# Fitting a helical minibinder to an HdeA/HdeB family protein

This site on an HdeA/HdeB family protein from Alphaproteobacteria posed a problem of mixed chemistry. Aromatic rings, prolines and small residues lay among hydroxyl and charged groups, and a binder had to cover the nonpolar surface without stranding the polar atoms. All structures and binding effects described here were computed, not measured.

Target sequence: MKLVIAICCTTMLVTCQEAAAATPALSAVDFSTMSCEQFWQRTPASDRGPFLFWLSGYFGHKKSSPVLDPASFTEKTKALADYCAKQPGDNVLSAAEKAFSD

Starting binder, 88 residues: NIHFSPAYLAMMDMRQYEMDLLVPHAVKSARPEQKAIAKKMKKLNKKYTKLYKKARKEGLTKKELKEHLEYYEELMELYFEFIAVPDN

The binder met the target with helices 1 and 3. Each trial was made from, and compared with, the best design so far, called the reference.

## The helix 3 face and its neighbours on helix 1

In the model, L65I/M76D/F80Y appeared to leave the binder far worse at binding. On helix 3, M76 had covered target A45 and G49, F80 had nestled among target W40, A45, R48 and L52, and L65 had only grazed target A22. The variant could not be placed reliably. Added polarity at largely nonpolar contacts was a plausible cause, although no replacement was isolated.

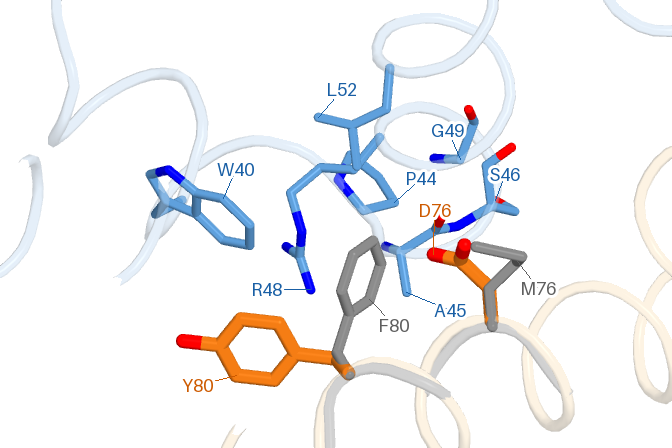
F80Y and M76D overlaid on the reference pose near target W40, A45 and G49, with old side chains gray, new ones orange and target residues blue. In every panel, a dashed line is a polar contact in that particular model; the discussion ignores those that don't recur across predictions.

R15T/E73F/A84R was evaluated next, and the prediction was strongly unfavorable. Binder E73 had rested on target S46, while R15 had brushed target S46, D47 and P50, and A84 target K78. No dependable pose emerged, but phenylalanine may have suited the serine poorly, or arginine may have repelled the lysine.

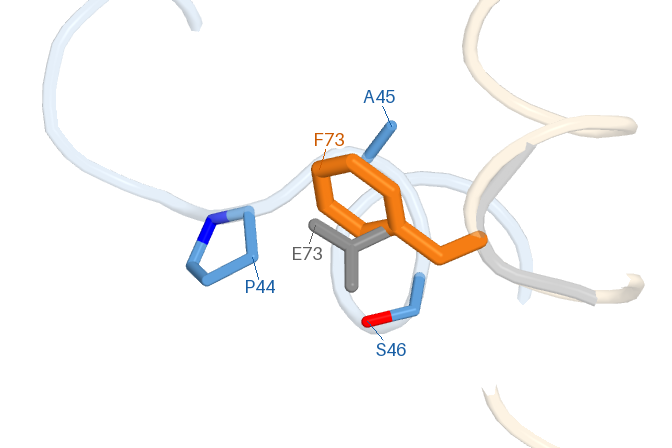
E73F overlaid on the reference pose beside target P44, A45 and S46.

I83Q was predicted to underperform the reference by a wide margin. Binder I83 had packed against target T77 and K78, with a backbone hydrogen bond to the latter, and the variant's placement was uncertain. A polar amide was probably a poor partner for the carbon atoms of those side chains.

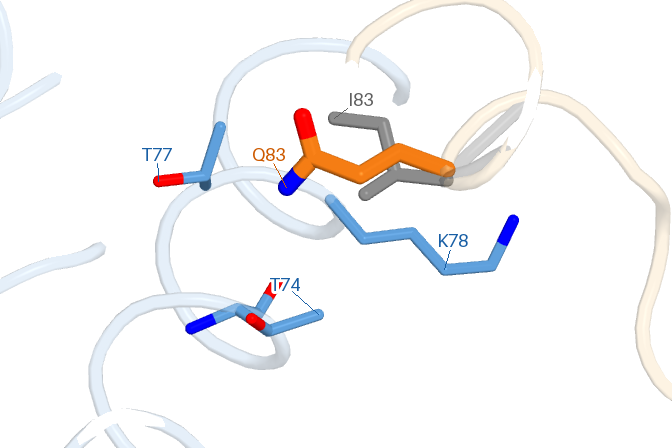
I83Q overlaid on the reference pose beside target T74, T77 and K78.

For E18N/L65D/I83V, the predicted outcome was a loss of affinity. Asparagine shortened the helix 1 side chain that had lain on target F53, valine trimmed the one facing target T77 and K78, and aspartate charged a marginal position. Without a trustworthy pose, lost packing remained only an inference.

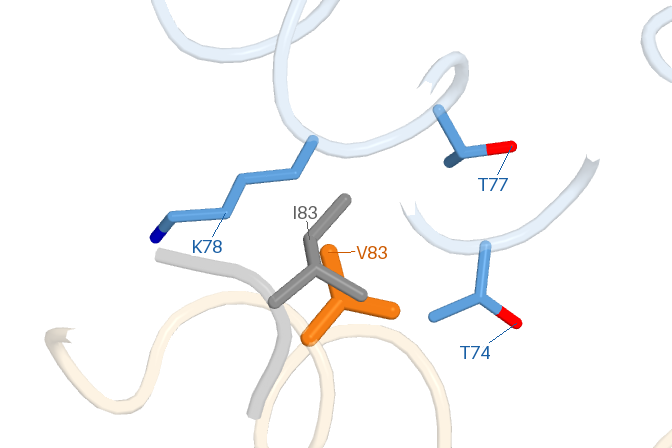
I83V with target T74, T77 and K78.

In the L22E variant, the binder's modelled hold on the target was much weaker. L22, on helix 1, had sat against target F53 and F73, and no convincing arrangement survived its replacement. Burying a carboxylate against phenyl rings would strip away its water and offer little in return.

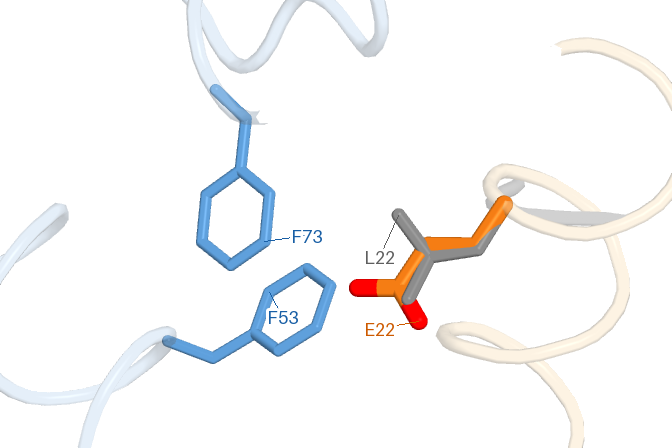
L22E overlaid on the reference pose beside target F53 and F73.

I83Y appeared, in the model, to make binding far worse. The packing against target T77 and K78 gave way to an uncertain pose. Taken with the glutamine result, this suggested a need for a compact aliphatic shape that neither an amide nor a phenol supplied.

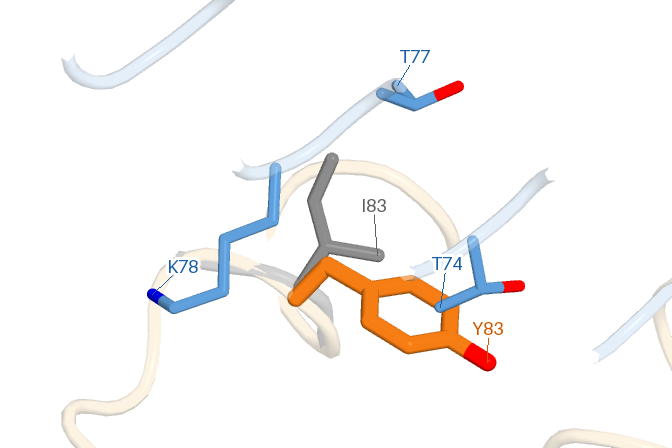
I83Y overlaid on the reference pose beside target T74, T77 and K78.

When F4I/Y8H/I83Y was evaluated, the computed call was unfavorable. Binder F4, in a loop, had made no lasting contact, whereas Y8 on helix 1 had leaned on target T23 and P24. The pose was again unreliable, and the contacts did not explain why the loss was milder than with I83Y alone.

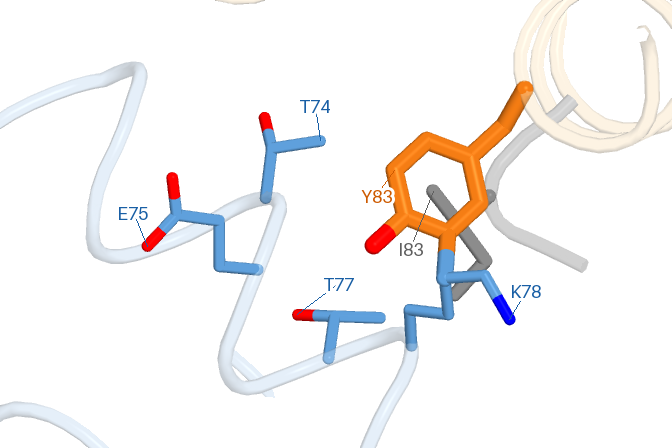
I83Y with target T74, E75, T77 and K78.

R15V/E18P/F80D fell short of the reference in predicted binding. Proline could have disturbed helix 1 where it met target F53, and aspartate put a charge where a ring had touched target W40 and L52. No credible complex was available to separate these effects from the loss of binder R15's light contacts.

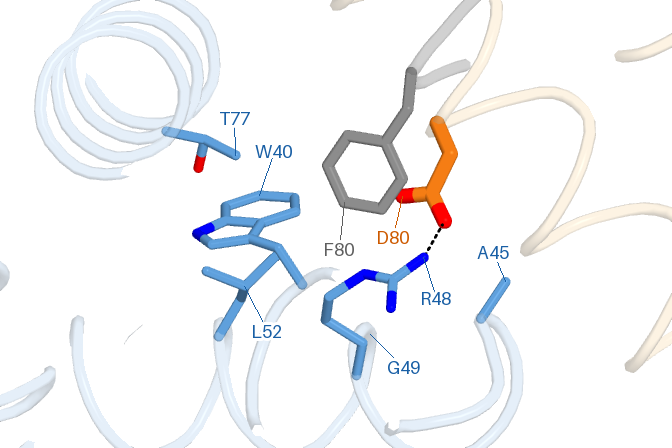
F80D with target W40, A45, R48 and L52.

## The patches around target T74 and S46

The predicted outcome of H3T/H25F/Y72Q was a large gain of affinity. On helix 1, F25 kept the histidine's contacts with target P70 and A71 and also reached T74. On helix 3, Q72 stayed on target S46 but released P50, while binder M76 picked up target S46. Loop position 3 had no steady contact before or after. A less polar ring plausibly suited the proline and alanine, but credit belonged to the whole set, which was carried forward as the reference.

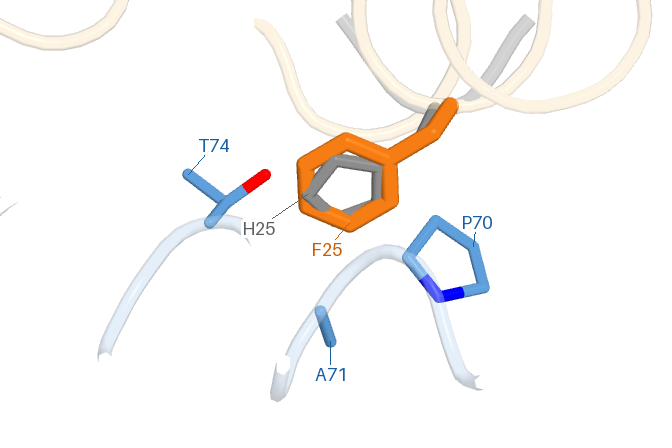
H25F with target P70, A71 and T74.

With Y79W, the binder's hold was expected to be much weaker. Y79, on helix 3, had packed against target F73 and hydrogen-bonded to T74. Tryptophan touched target F73, T74 and T77, and binder M11 gained target L26, but the hydrogen bond was gone. Broader packing apparently could not repay that loss.

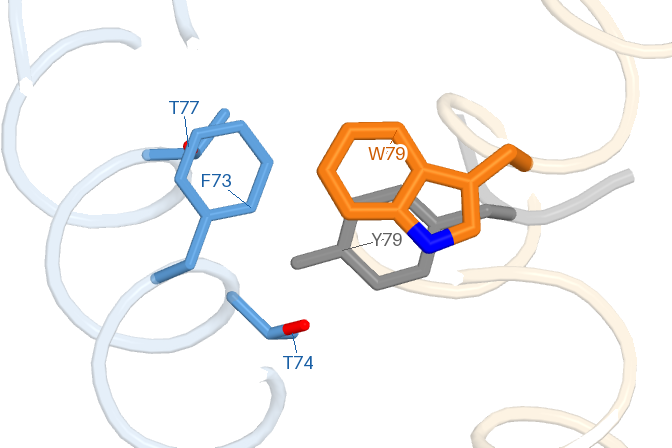
Y79W with target F73, T74 and T77.

In the model, E18Y/L22F/M76V seemed to leave a far poorer binder. Positions 18 and 22 had both met target F53, so rings at both may have crowded it, while valine lacked methionine's reach across target A45, S46 and G49. The pose was too uncertain to confirm either idea.

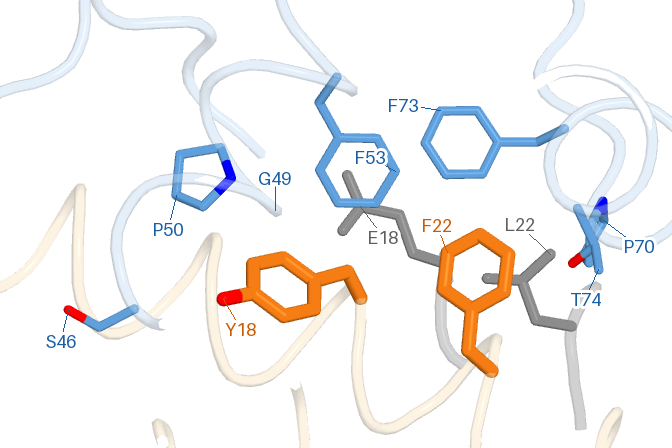
L22F and E18Y with target P50, F53, P70 and F73.

On evaluation, F25W/Q72F/F80Y drew a strongly unfavorable prediction. It enlarged the ring facing target P70, A71 and T74, removed a polar neighbour of target S46, and added a hydroxyl to the ring beside target W40 and L52. The binder found no reliable position, and any of these changes could have been responsible.

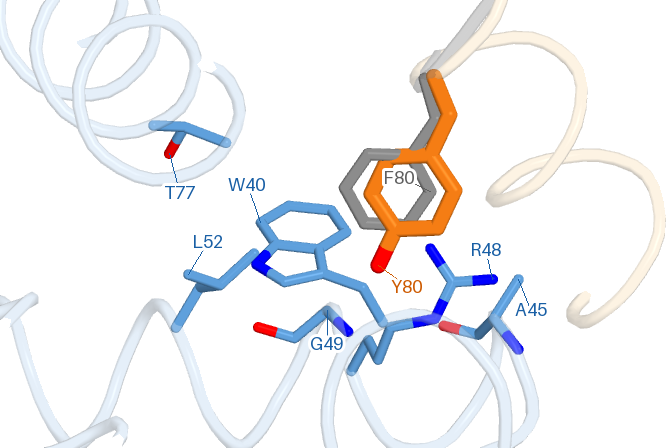
F80Y overlaid on the reference pose near target W40, R48 and L52.

## The target helix from A45 to F53

M76W was predicted to outperform the reference. Tryptophan kept methionine's contacts with target A45, S46 and G49 and extended to P50 and F53 as the pose shifted. Glycine leaves a helix surface open, which probably gave the flat indole room to lie down. This variant became the reference, and in it binder E73 hydrogen-bonded to target S46 and the backbone of A45 and S46.

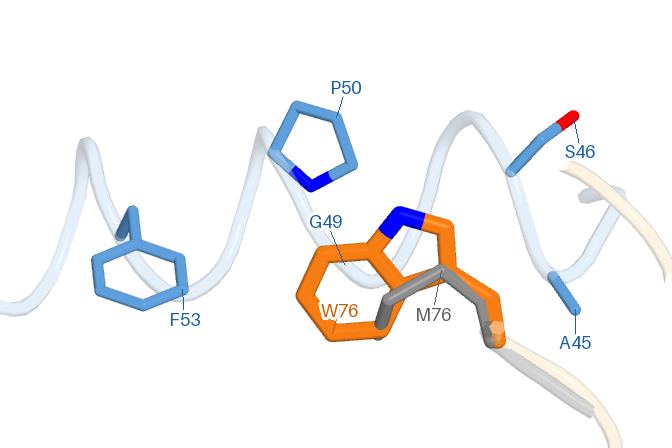
M76W with target A45, S46, G49, P50 and F53, the old binder overlaid on the new pose.

For E18M/W76N/A84W, the prediction was a large loss of affinity. N76 retained only target A45 and S46. Binder M18 added target G49, W84 reached target A81, M14 met target P50, and R15 gained a hydrogen bond to the target S46 backbone and a salt bridge to D47. These gains apparently did not offset losing the indole, binder E73's packing on target S46, Y79's on target T74, and I83's backbone bond to target K78.

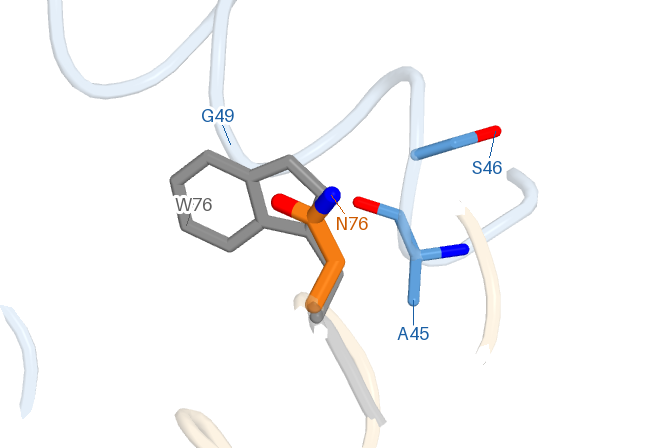
W76N with target A45, S46 and G49, the old binder overlaid on the new pose.

In the E67K variant, the computed hold was essentially unchanged. The pose shifted, but neither side chain at this helix 3 position engaged the target steadily, which probably explained the tolerance of a charge reversal. The replacement was not kept.

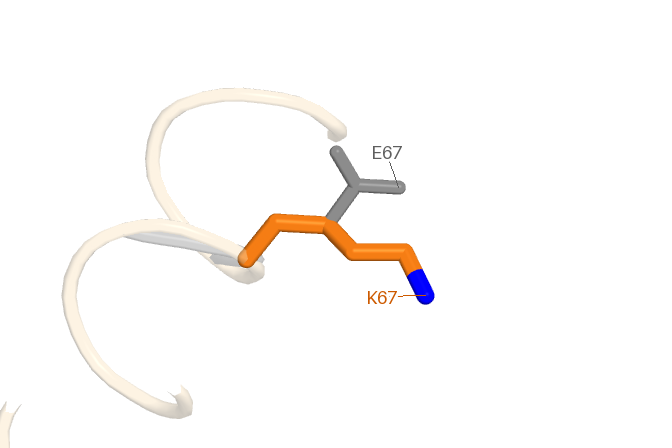
E67K, the old binder overlaid on the new pose, with no target residue near enough to draw.

As modelled, L22Y/E73N/F80W appeared to leave the binder far worse at binding. L22 had fitted against target F53, P70 and F73, and F80 against target W40, A45, R48 and L52. Larger side chains may have overfilled both sites, and asparagine may have been too short for binder E73's hydrogen bonds, but the complex was poorly defined.

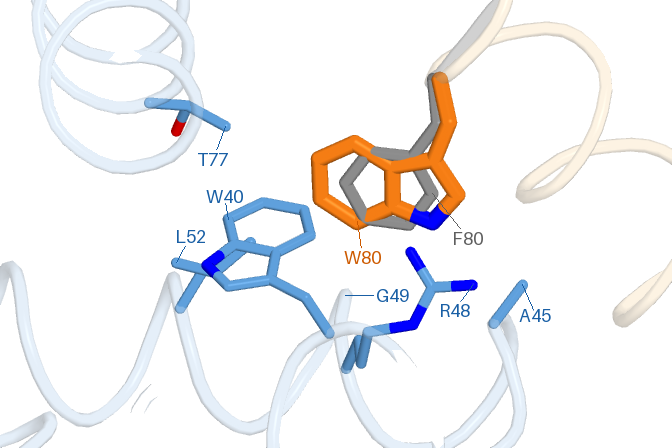
F80W overlaid on the reference pose near target W40, A45, R48 and L52.

L69K/W76M/Y79W was assessed, and the predicted effect was strongly unfavorable. Binder position 69 had no steady contact either way. M76 gave up target P50 and F53, and W79 again reached target T77 but lost the hydrogen bond to T74. Although binder Y8 gained target T23, the result agreed with the single replacements at 76 and 79.

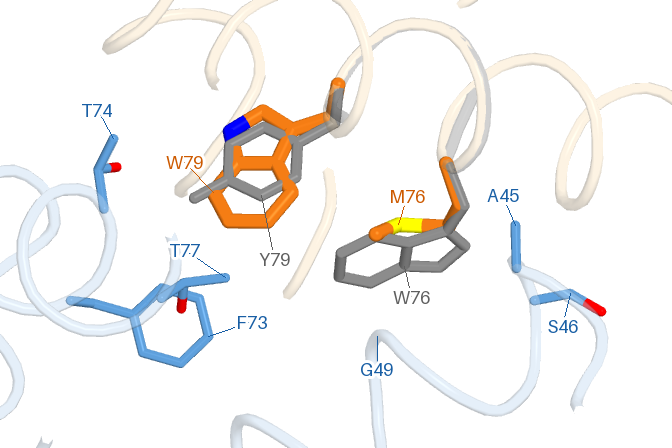
W76M and Y79W with target A45, G49, F73 and T74, the old binder overlaid on the new pose.

R15M/E70P/E73K stood far below the reference in predicted binding. Position 15 lost its packing on target P50, and K73 merely skimmed target S46, without glutamate's hydrogen bonds. Binder P70 had no steady contact but may have distorted helix 3. In the shifted pose, binder Q72 bonded to the target S46 backbone and F80 met target G49, but I83 lost its backbone bond to target K78, and binder R31 brought a like charge near that lysine.

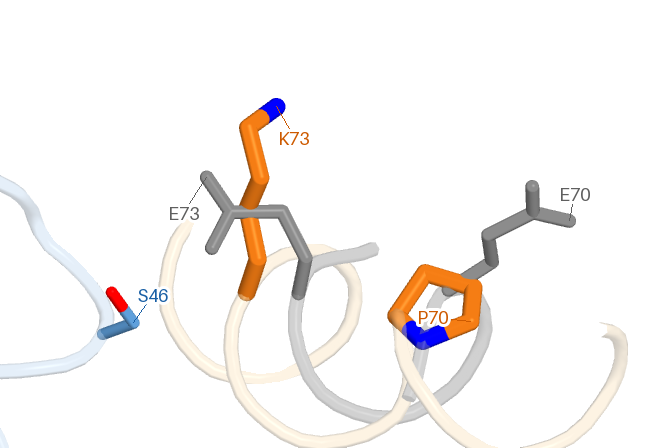
E73K and E70P with target S46, the old binder overlaid on the new pose.

The expected outcome of W76S/Y79S/F80Y was a large loss of affinity. Serines were probably too small to cover target G49, P50 and F53 or to reach F73 and T74, and no secure pose was found. F80Y was never tested alone, so its share remained unknown.

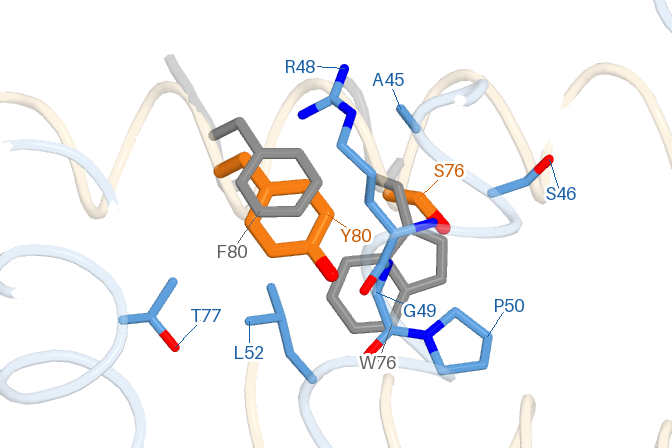
F80Y and W76S overlaid on the reference pose near target A45, G49, P50 and L52.

## What this target wants from a binder

The best design carried H3T/H25F/Y72Q/M76W. It was predicted to bind far better than the start, with a confidently modelled interface.

Final binder: NITFSPAYLAMMDMRQYEMDLLVPFAVKSARPEQKAIAKKMKKLNKKYTKLYKKARKEGLTKKELKEHLEYQEELWELYFEFIAVPDN

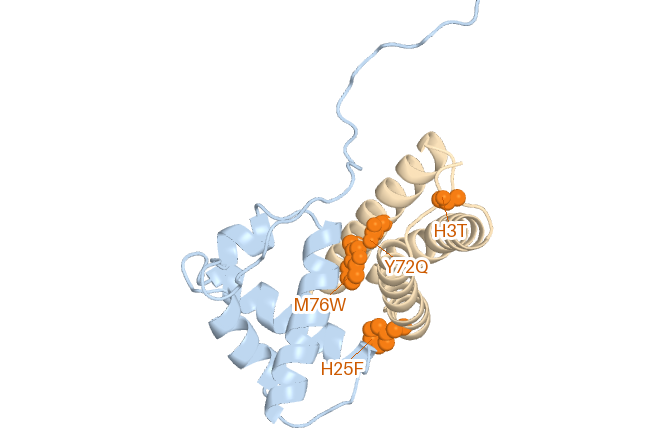
The whole final complex, with the target pale blue, the binder pale orange and side chains that differ from the start as orange spheres.

On binder helix 1, the predictions favored nonpolar cover: L21 and L22 over target F53, L68, P70 and F73, and F25, introduced with other replacements, beside target P70, A71 and T74. Binder R15 and E18 bordered this patch at target P50.

On helix 3, they favored a broad indole at 76 over target G49, a tyrosine at 79 bonding to target T74, and isoleucine at 83 against target T77. Phenylalanine at 80, beside target W40 and L52, and glutamate at 73, bonding to target A45 and S46, also seemed worth keeping, although both were changed only in combinations.

The predictions argued most directly against a carboxylate at binder position 22, tryptophan at 79, and glutamine or tyrosine at 83, and more tentatively against helical prolines and small polar residues at 76. Extra bulk seemed to pay where it extended existing packing, but not where it cost a hydrogen bond.